Researcher: The target is a GCN5-like N-acetyltransferase from Nitratireductor, possibly a single domain of it: MTFYLRTAAPSDLPAVQQLLAETWHATYDRLYGVEKVTELTARWHSQETLRKRLTLPHSEFVLADDGSNILGMAFARMEKKDVRLHQLYVSPRHQKRGIGRALLAEVMDCFPEAETISLEVDENNVQALTFYQRNGFSECGRTSDCGGNGDELPALILSRSLRPDS

The starting design is an 82-residue minibinder: MSAVEEAEELYRRFQAARVAGRREEARELFERLVVVLLGISSDEEFRRELIEGEEKARRDGSEEDYDRLAEEIRRHLRELRR

Predicted structure:
């Protein structure tokens, strides 16, 4: 065993904020530029914003932890029987260790009553698209405002059925 | 620190010890974790699985036993937080 999964706690938030800054710069600098990525992550991943997620109803905030470092995170919410996977990020230093797949499986385990799971991903993020497609997700739509924060970031909507007979 | 928070801390330390390969420390932490969980859980199925699983893990000490128990404990800790 090289890492384990757990729920985030308030003491984790500085490390989670650092993880998100690292992963966002590694992923989006070439798409949006360093300055815009810095502004977005400072606003979307402030300590206050992350702390609110810890107590949000019908949500799960999961970490991958190796005992020394936070290697990845996921944040998801369920409405009725539909889960929205809002974020799943793995440290650029710890790729290809199965952490992303483990976080995805844990999110699904957190919501055993869920019938679907969906997410938004930038169509130019080919690595993420490949990952989700390999994990049974299919394109089902598009949005002009990924994240719903008014930043007008276009994205594909991917979904997967979680029902055993569908 | 609440009893649920104490259980979460023991769970984290147990898993960290497993990742580090510190088998005796992991076993000791797991024993403490079981005591705390049995003190705060009223879920009879979970309690039964935990007692039986700890007895089996103590005899065999296998990583597969710890993997299954850790998964059950993680699920239960989520329920206790809700």

How does it sit on the target?

Modeller: All structures and binding effects here are predictions, not measurements. The binder's helix 1 lies against the target's N-terminal segment, using Y11, R12, Q15, R18 and V19. Its helix 4 and tail present R74, R75, R78 and R82 to an acidic patch formed by target E60, E106 and D109, while binder R81 rests against target T7.

Researcher: Taking that design as the parent, what does the mutation R12L do?

Modeller: The mutant ranks far lower. Binder R12 lies against target R6, and its backbone hydrogen-bonds to target Y4. With leucine, no reliable pose emerges, so the new contacts are unknown. A purely hydrophobic side chain may suit these polar surroundings poorly.

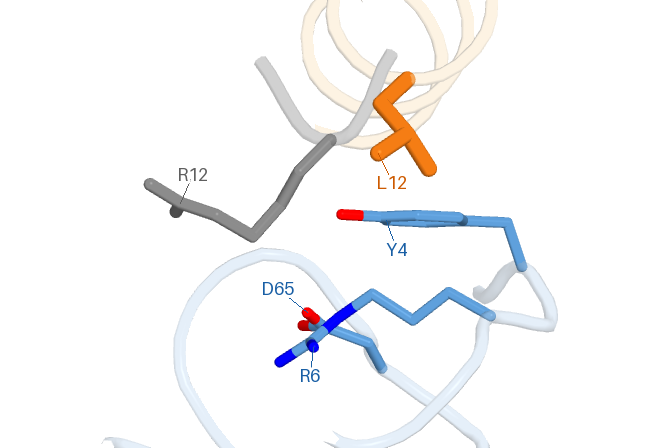
R12L near target Y4, R6 and D65, with the old side chain gray, the new one orange and target residues blue. These views use one predicted model apiece and draw its polar contacts as dashes; some don't hold up in repeat predictions, and the text doesn't count them.

Researcher: What about Q15Y?

Modeller: It is predicted to destabilize the complex greatly. Binder Q15 sits against target Y4, and the mutant cannot be placed with confidence. Two tyrosines can stack, but there may be no room for another ring here.

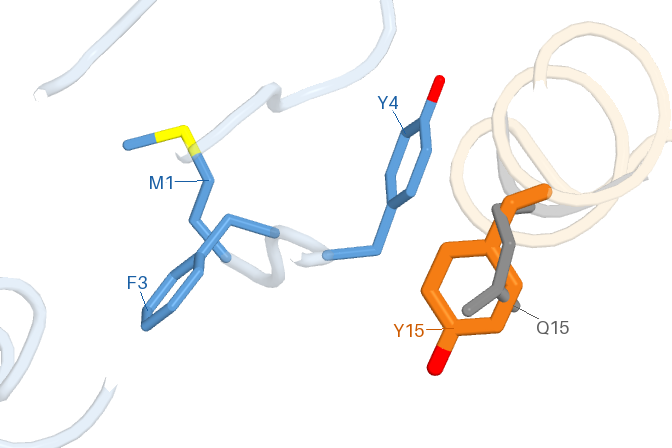
Q15Y with target M1, F3 and Y4.

Researcher: How does R18F fare?

Modeller: The predicted effect is negative. Binder R18 touches target M1, whereas phenylalanine finds no lasting contact. Neighbouring binder V19 also loses target M1, gaining Y4 instead. A rigid ring probably follows the end of the target chain less well than a flexible arginine.

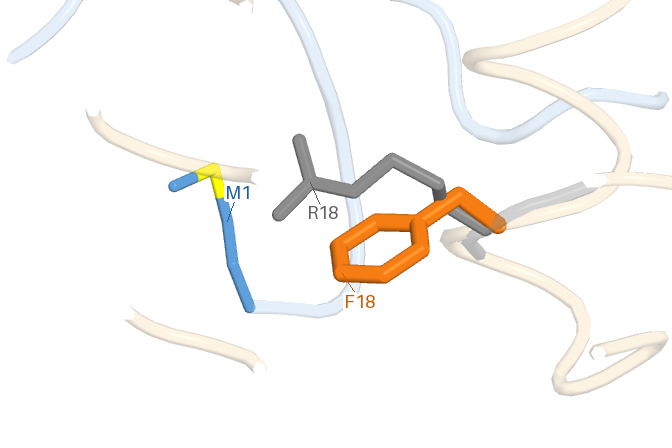
R18F beside target M1.

Researcher: And Q15E?

Modeller: It ranks far below the parent, with no dependable pose. Glutamate has nearly the shape of glutamine, so the likely cost lies in bringing a negative charge against target Y4 or in losing the amide's ability to donate hydrogen bonds.

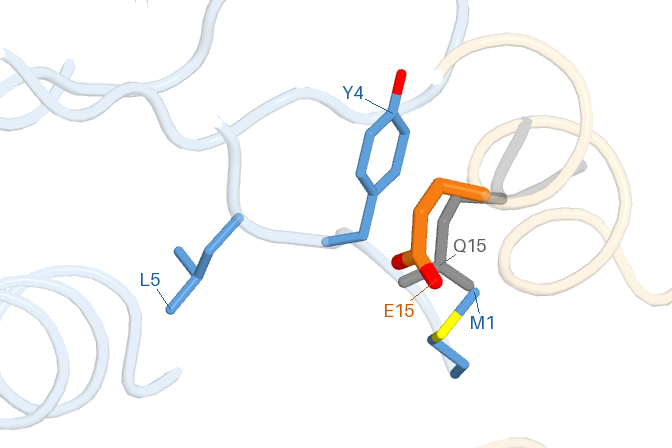
Q15E laid onto the parent's pose, with target M1, Y4 and L5.

Researcher: What happens with R75Y, on helix 4?

Modeller: This mutation is predicted to destabilize the complex. Binder R75 forms a salt bridge with target D109, and the uncharged tyrosine holds no steady contact. Binder R78 also trades its bridge to target D109 for one to E60, and binder R82 loses its hydrogen bond to the backbone of target C110. The arginines seem to work as a network.

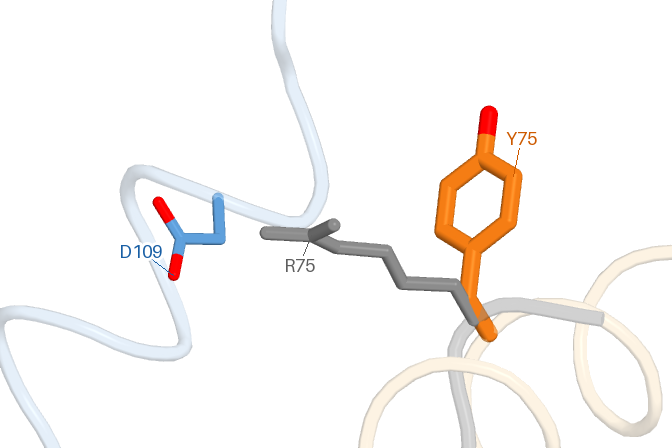
R75Y beside target D109.

Researcher: What does V19A do?

Modeller: The predicted effect is strongly negative. Binder V19 nestles among target M1, T2, F3 and D66, and with alanine the binding mode becomes uncertain. A lone methyl group presumably cannot fill the space that the branched valine occupies.

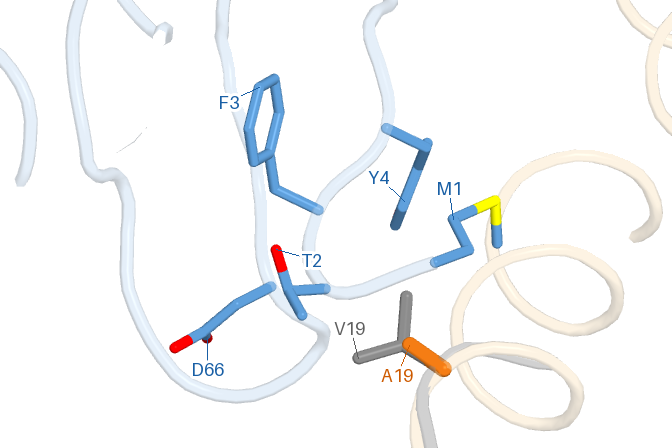
V19A laid onto the parent's pose, with target M1, T2, F3, Y4 and D66.

Researcher: And Y11R?

Modeller: The mutant ranks much lower and has no trustworthy pose. Binder Y11 hydrogen-bonds to the backbone of target L5, in a strand. Arginine may fail to reproduce that geometry, and its charge could be unwelcome near target R6.

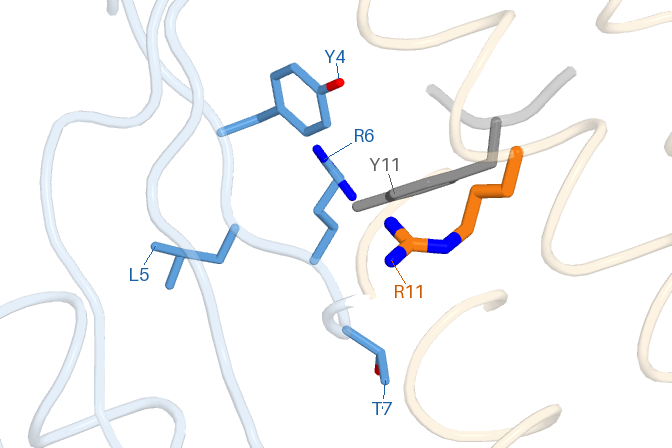
Y11R with target Y4, L5, R6 and T7.

Researcher: How does R75H compare with the parent?

Modeller: It ranks lower. Histidine touches target D109 but forms no salt bridge, as might be expected of a shorter, mostly neutral side chain. Binder R78 again switches from target D109 to E60, and binder R12 loses its backbone hydrogen bond to target Y4.

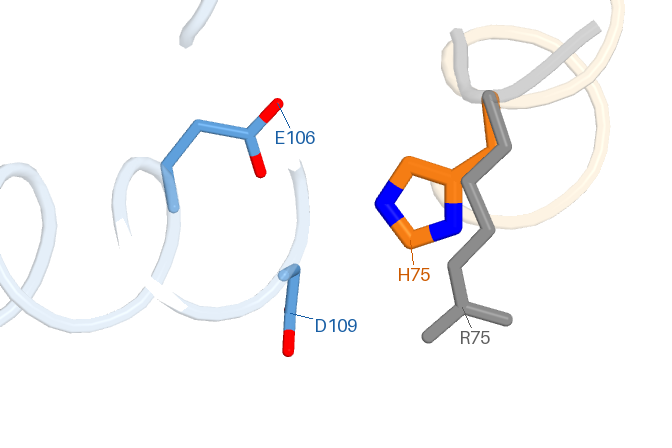
R75H with target E106 and D109.

Researcher: What about Q15H?

Modeller: It is predicted to destabilize the complex severely. Glutamine's contact with target Y4 gives way to an unresolved pose. Histidine can both donate and accept hydrogen bonds, so polarity alone appears insufficient here.

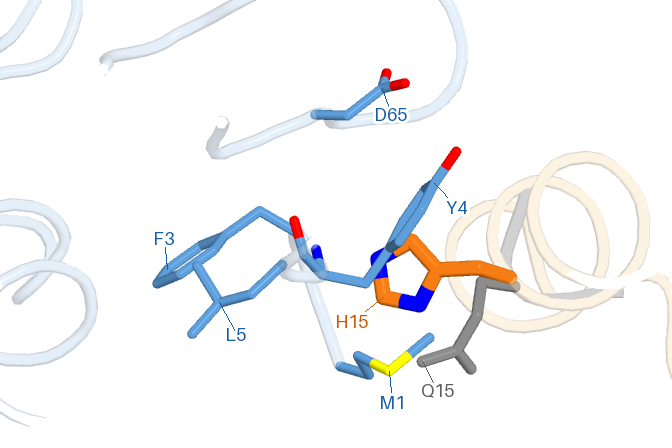
Q15H laid onto the parent's pose, with target M1, F3, Y4, L5 and D65.

Researcher: And R18E?

Modeller: The predicted effect is large and negative. The arginine lying against target M1 becomes a shorter, oppositely charged residue, and the binder has no convincing placement. Reach or charge could be responsible.

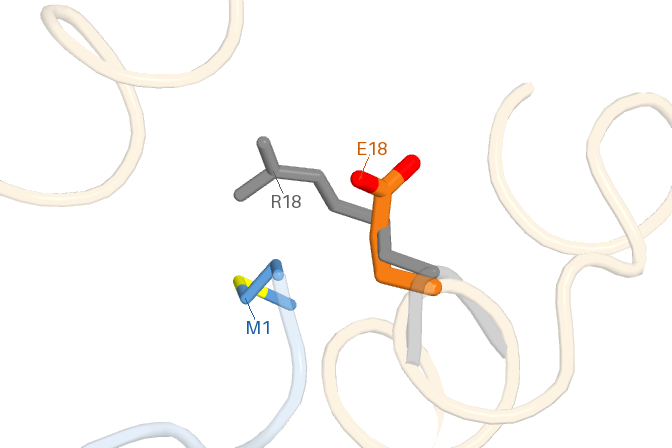
R18E laid onto the parent's pose, beside target M1.

Researcher: What does R12N do?

Modeller: It is predicted to stabilize the complex, and this mutant becomes the parent. Asparagine keeps both the backbone hydrogen bond to target Y4 and the contact with target R6. Binder A16 now meets target Y4, and binder R78 adds a hydrogen bond to the backbone of target D109. Plausibly, asparagine removes repulsion from target R6 while staying polar, which leucine does not.

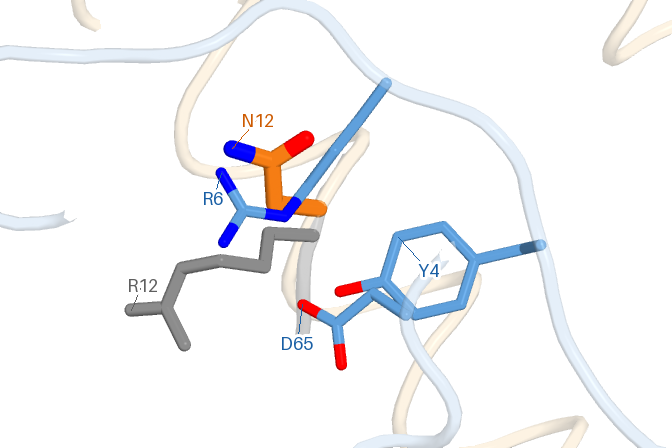
R12N with target Y4, R6 and D65.

Researcher: How does R75P fare on that parent?

Modeller: It ranks far lower. Proline gives up the packing and salt bridge with target D109 and probably distorts helix 4. Helix 1 is affected too: binder Y11 loses its hydrogen bond to target L5, and binder R18 and V19 leave target M1. New contacts from binder V19 to target Y4 and binder R74 to target R6 do not compensate.

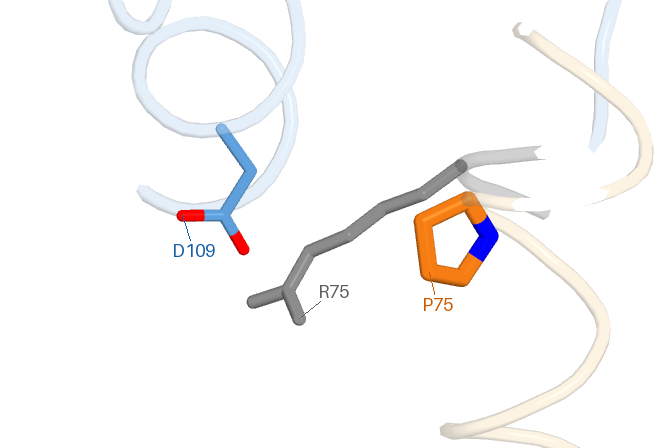
R75P beside target D109.

Researcher: And E8Q?

Modeller: The predicted effect is positive, so the parent now carries E8Q+R12N. The mutation removes a negative charge from helix 1, but neither glutamate nor glutamine touches the target consistently. The contacts do not explain the gain.

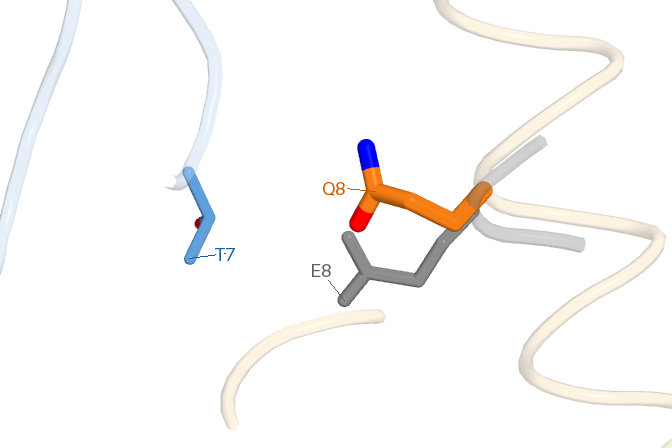
E8Q with target T7.

Researcher: What happens with R81Y?

Modeller: It is predicted to destabilize the complex substantially. Binder R81 rests on target T7 and hydrogen-bonds to it, while tyrosine keeps neither contact, perhaps because it is too rigid. The pose shifts, breaking the salt bridges from binder R75 to target D109 and binder R78 to target E106. Binder E71 also comes close to the like-charged target E106.

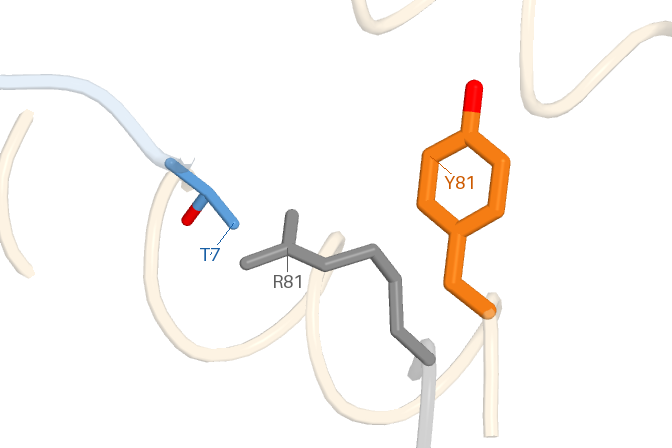
R81Y beside target T7.

Researcher: What about V19S?

Modeller: This mutant ranks far below the parent and cannot be positioned reliably. Serine is small and polar. Together with the alanine result, this suggests that the niche formed by target M1, T2, F3 and D66 needs valine's hydrophobic bulk.

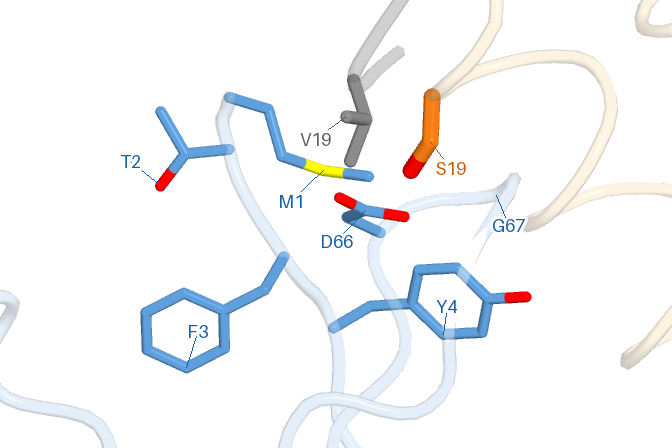
V19S with target M1, T2, F3, Y4, D66 and G67.

Researcher: And Q15K?

Modeller: The predicted effect is strongly negative. Lysine still touches target Y4, but the binder moves. Its Y11 and N12 lose their hydrogen bonds to target L5 and Y4, and its R18 leaves target M1. Binder E5 gains a salt bridge with target R51, and binder Q8 meets target T7 and A9, without making up the loss. The longer, charged side chain may not fit the original arrangement.

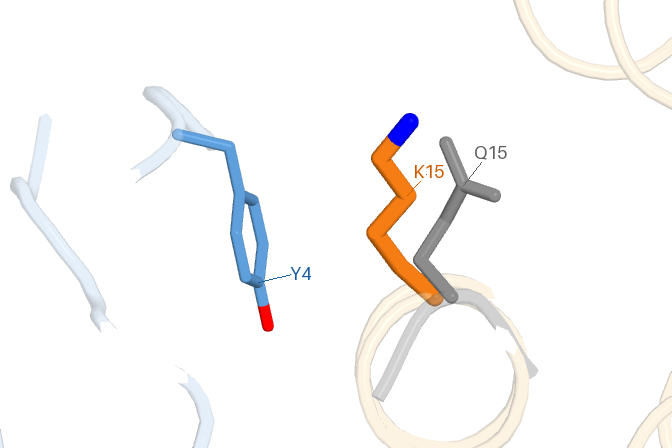
Q15K beside target Y4, with the parent laid onto the mutant's pose.

Researcher: How does Q15N do?

Modeller: It ranks much lower, with no well-defined pose. Asparagine retains the amide but is one methylene shorter, which suggests that glutamine's reach along target Y4 matters as well as its chemistry.

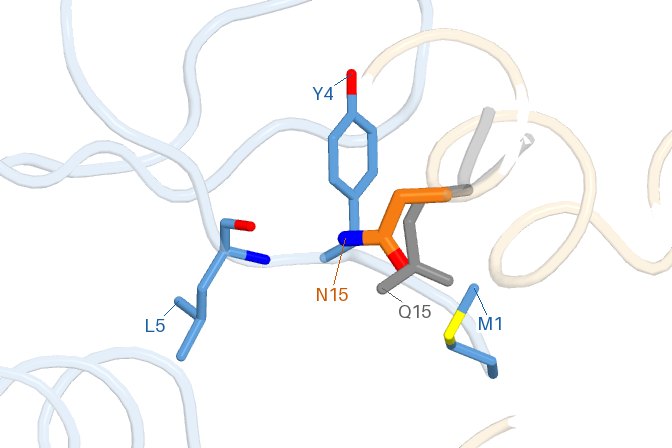
Q15N laid onto the parent's pose, with target M1, Y4 and L5.

Researcher: What does R74K do?

Modeller: It is predicted to destabilize the complex greatly. Binder R74 lies against target L5 and E106 and forms a salt bridge with the latter. Lysine keeps the bridge and hydrogen-bonds to the backbone of target L5, but loses the packing. The binder shifts much as with Q15K, losing the hydrogen bonds of its Y11 and N12 and the contact of its R18 with target M1. Charge alone seems insufficient, and arginine's broad, flat guanidinium group may help seat the helix.

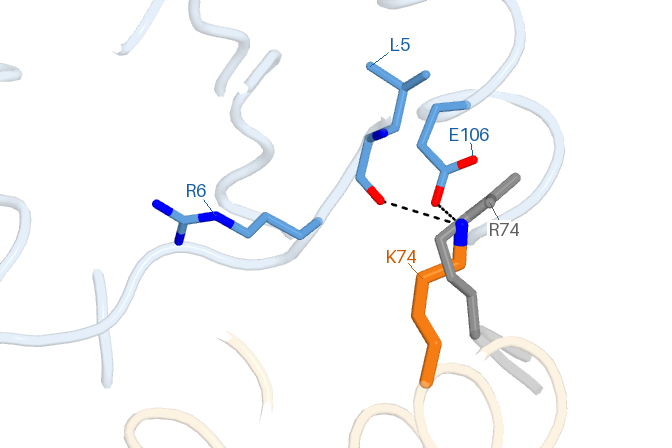
R74K with target L5, R6 and E106.

Researcher: Which design is best overall?

Modeller: E8Q+R12N, which ranks far higher than the start and has a confidently predicted interface: MSAVEEAQELYNRFQAARVAGRREEARELFERLVVVLLGISSDEEFRRELIEGEEKARRDGSEEDYDRLAEEIRRHLRELRR

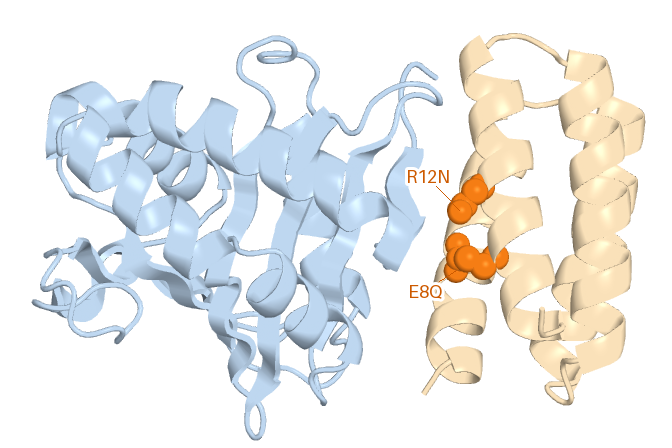
The whole final complex, with the target pale blue, the binder pale orange and the E8Q+R12N side chains as orange spheres.

Researcher: So what does this target want from a binder?

Modeller: Along the target's N-terminal segment, the predictions favor a closely fitted helix 1. That means tyrosine at binder position 11 to bond with the backbone of target L5, glutamine at 15 against target Y4, arginine at 18 against target M1, and valine's bulk at 19. They also favor neutral amides at 12, beside target R6, and at 8, where the reason is unclear.

On helix 4, they favor arginine at 74 and 75 for target E106 and D109, and at 81 for target T7. Binder R78 and R82 also bridge to the acidic patch, though no mutant tests them.

The changes to avoid are leucine at 12, a smaller residue at 19, rings in place of the arginines at 18, 75 and 81, charge reversal at 18, and proline at 75. Even conservative swaps such as Q15E, Q15N and R74K are predicted to weaken binding greatly, so side-chain shape appears to matter alongside charge.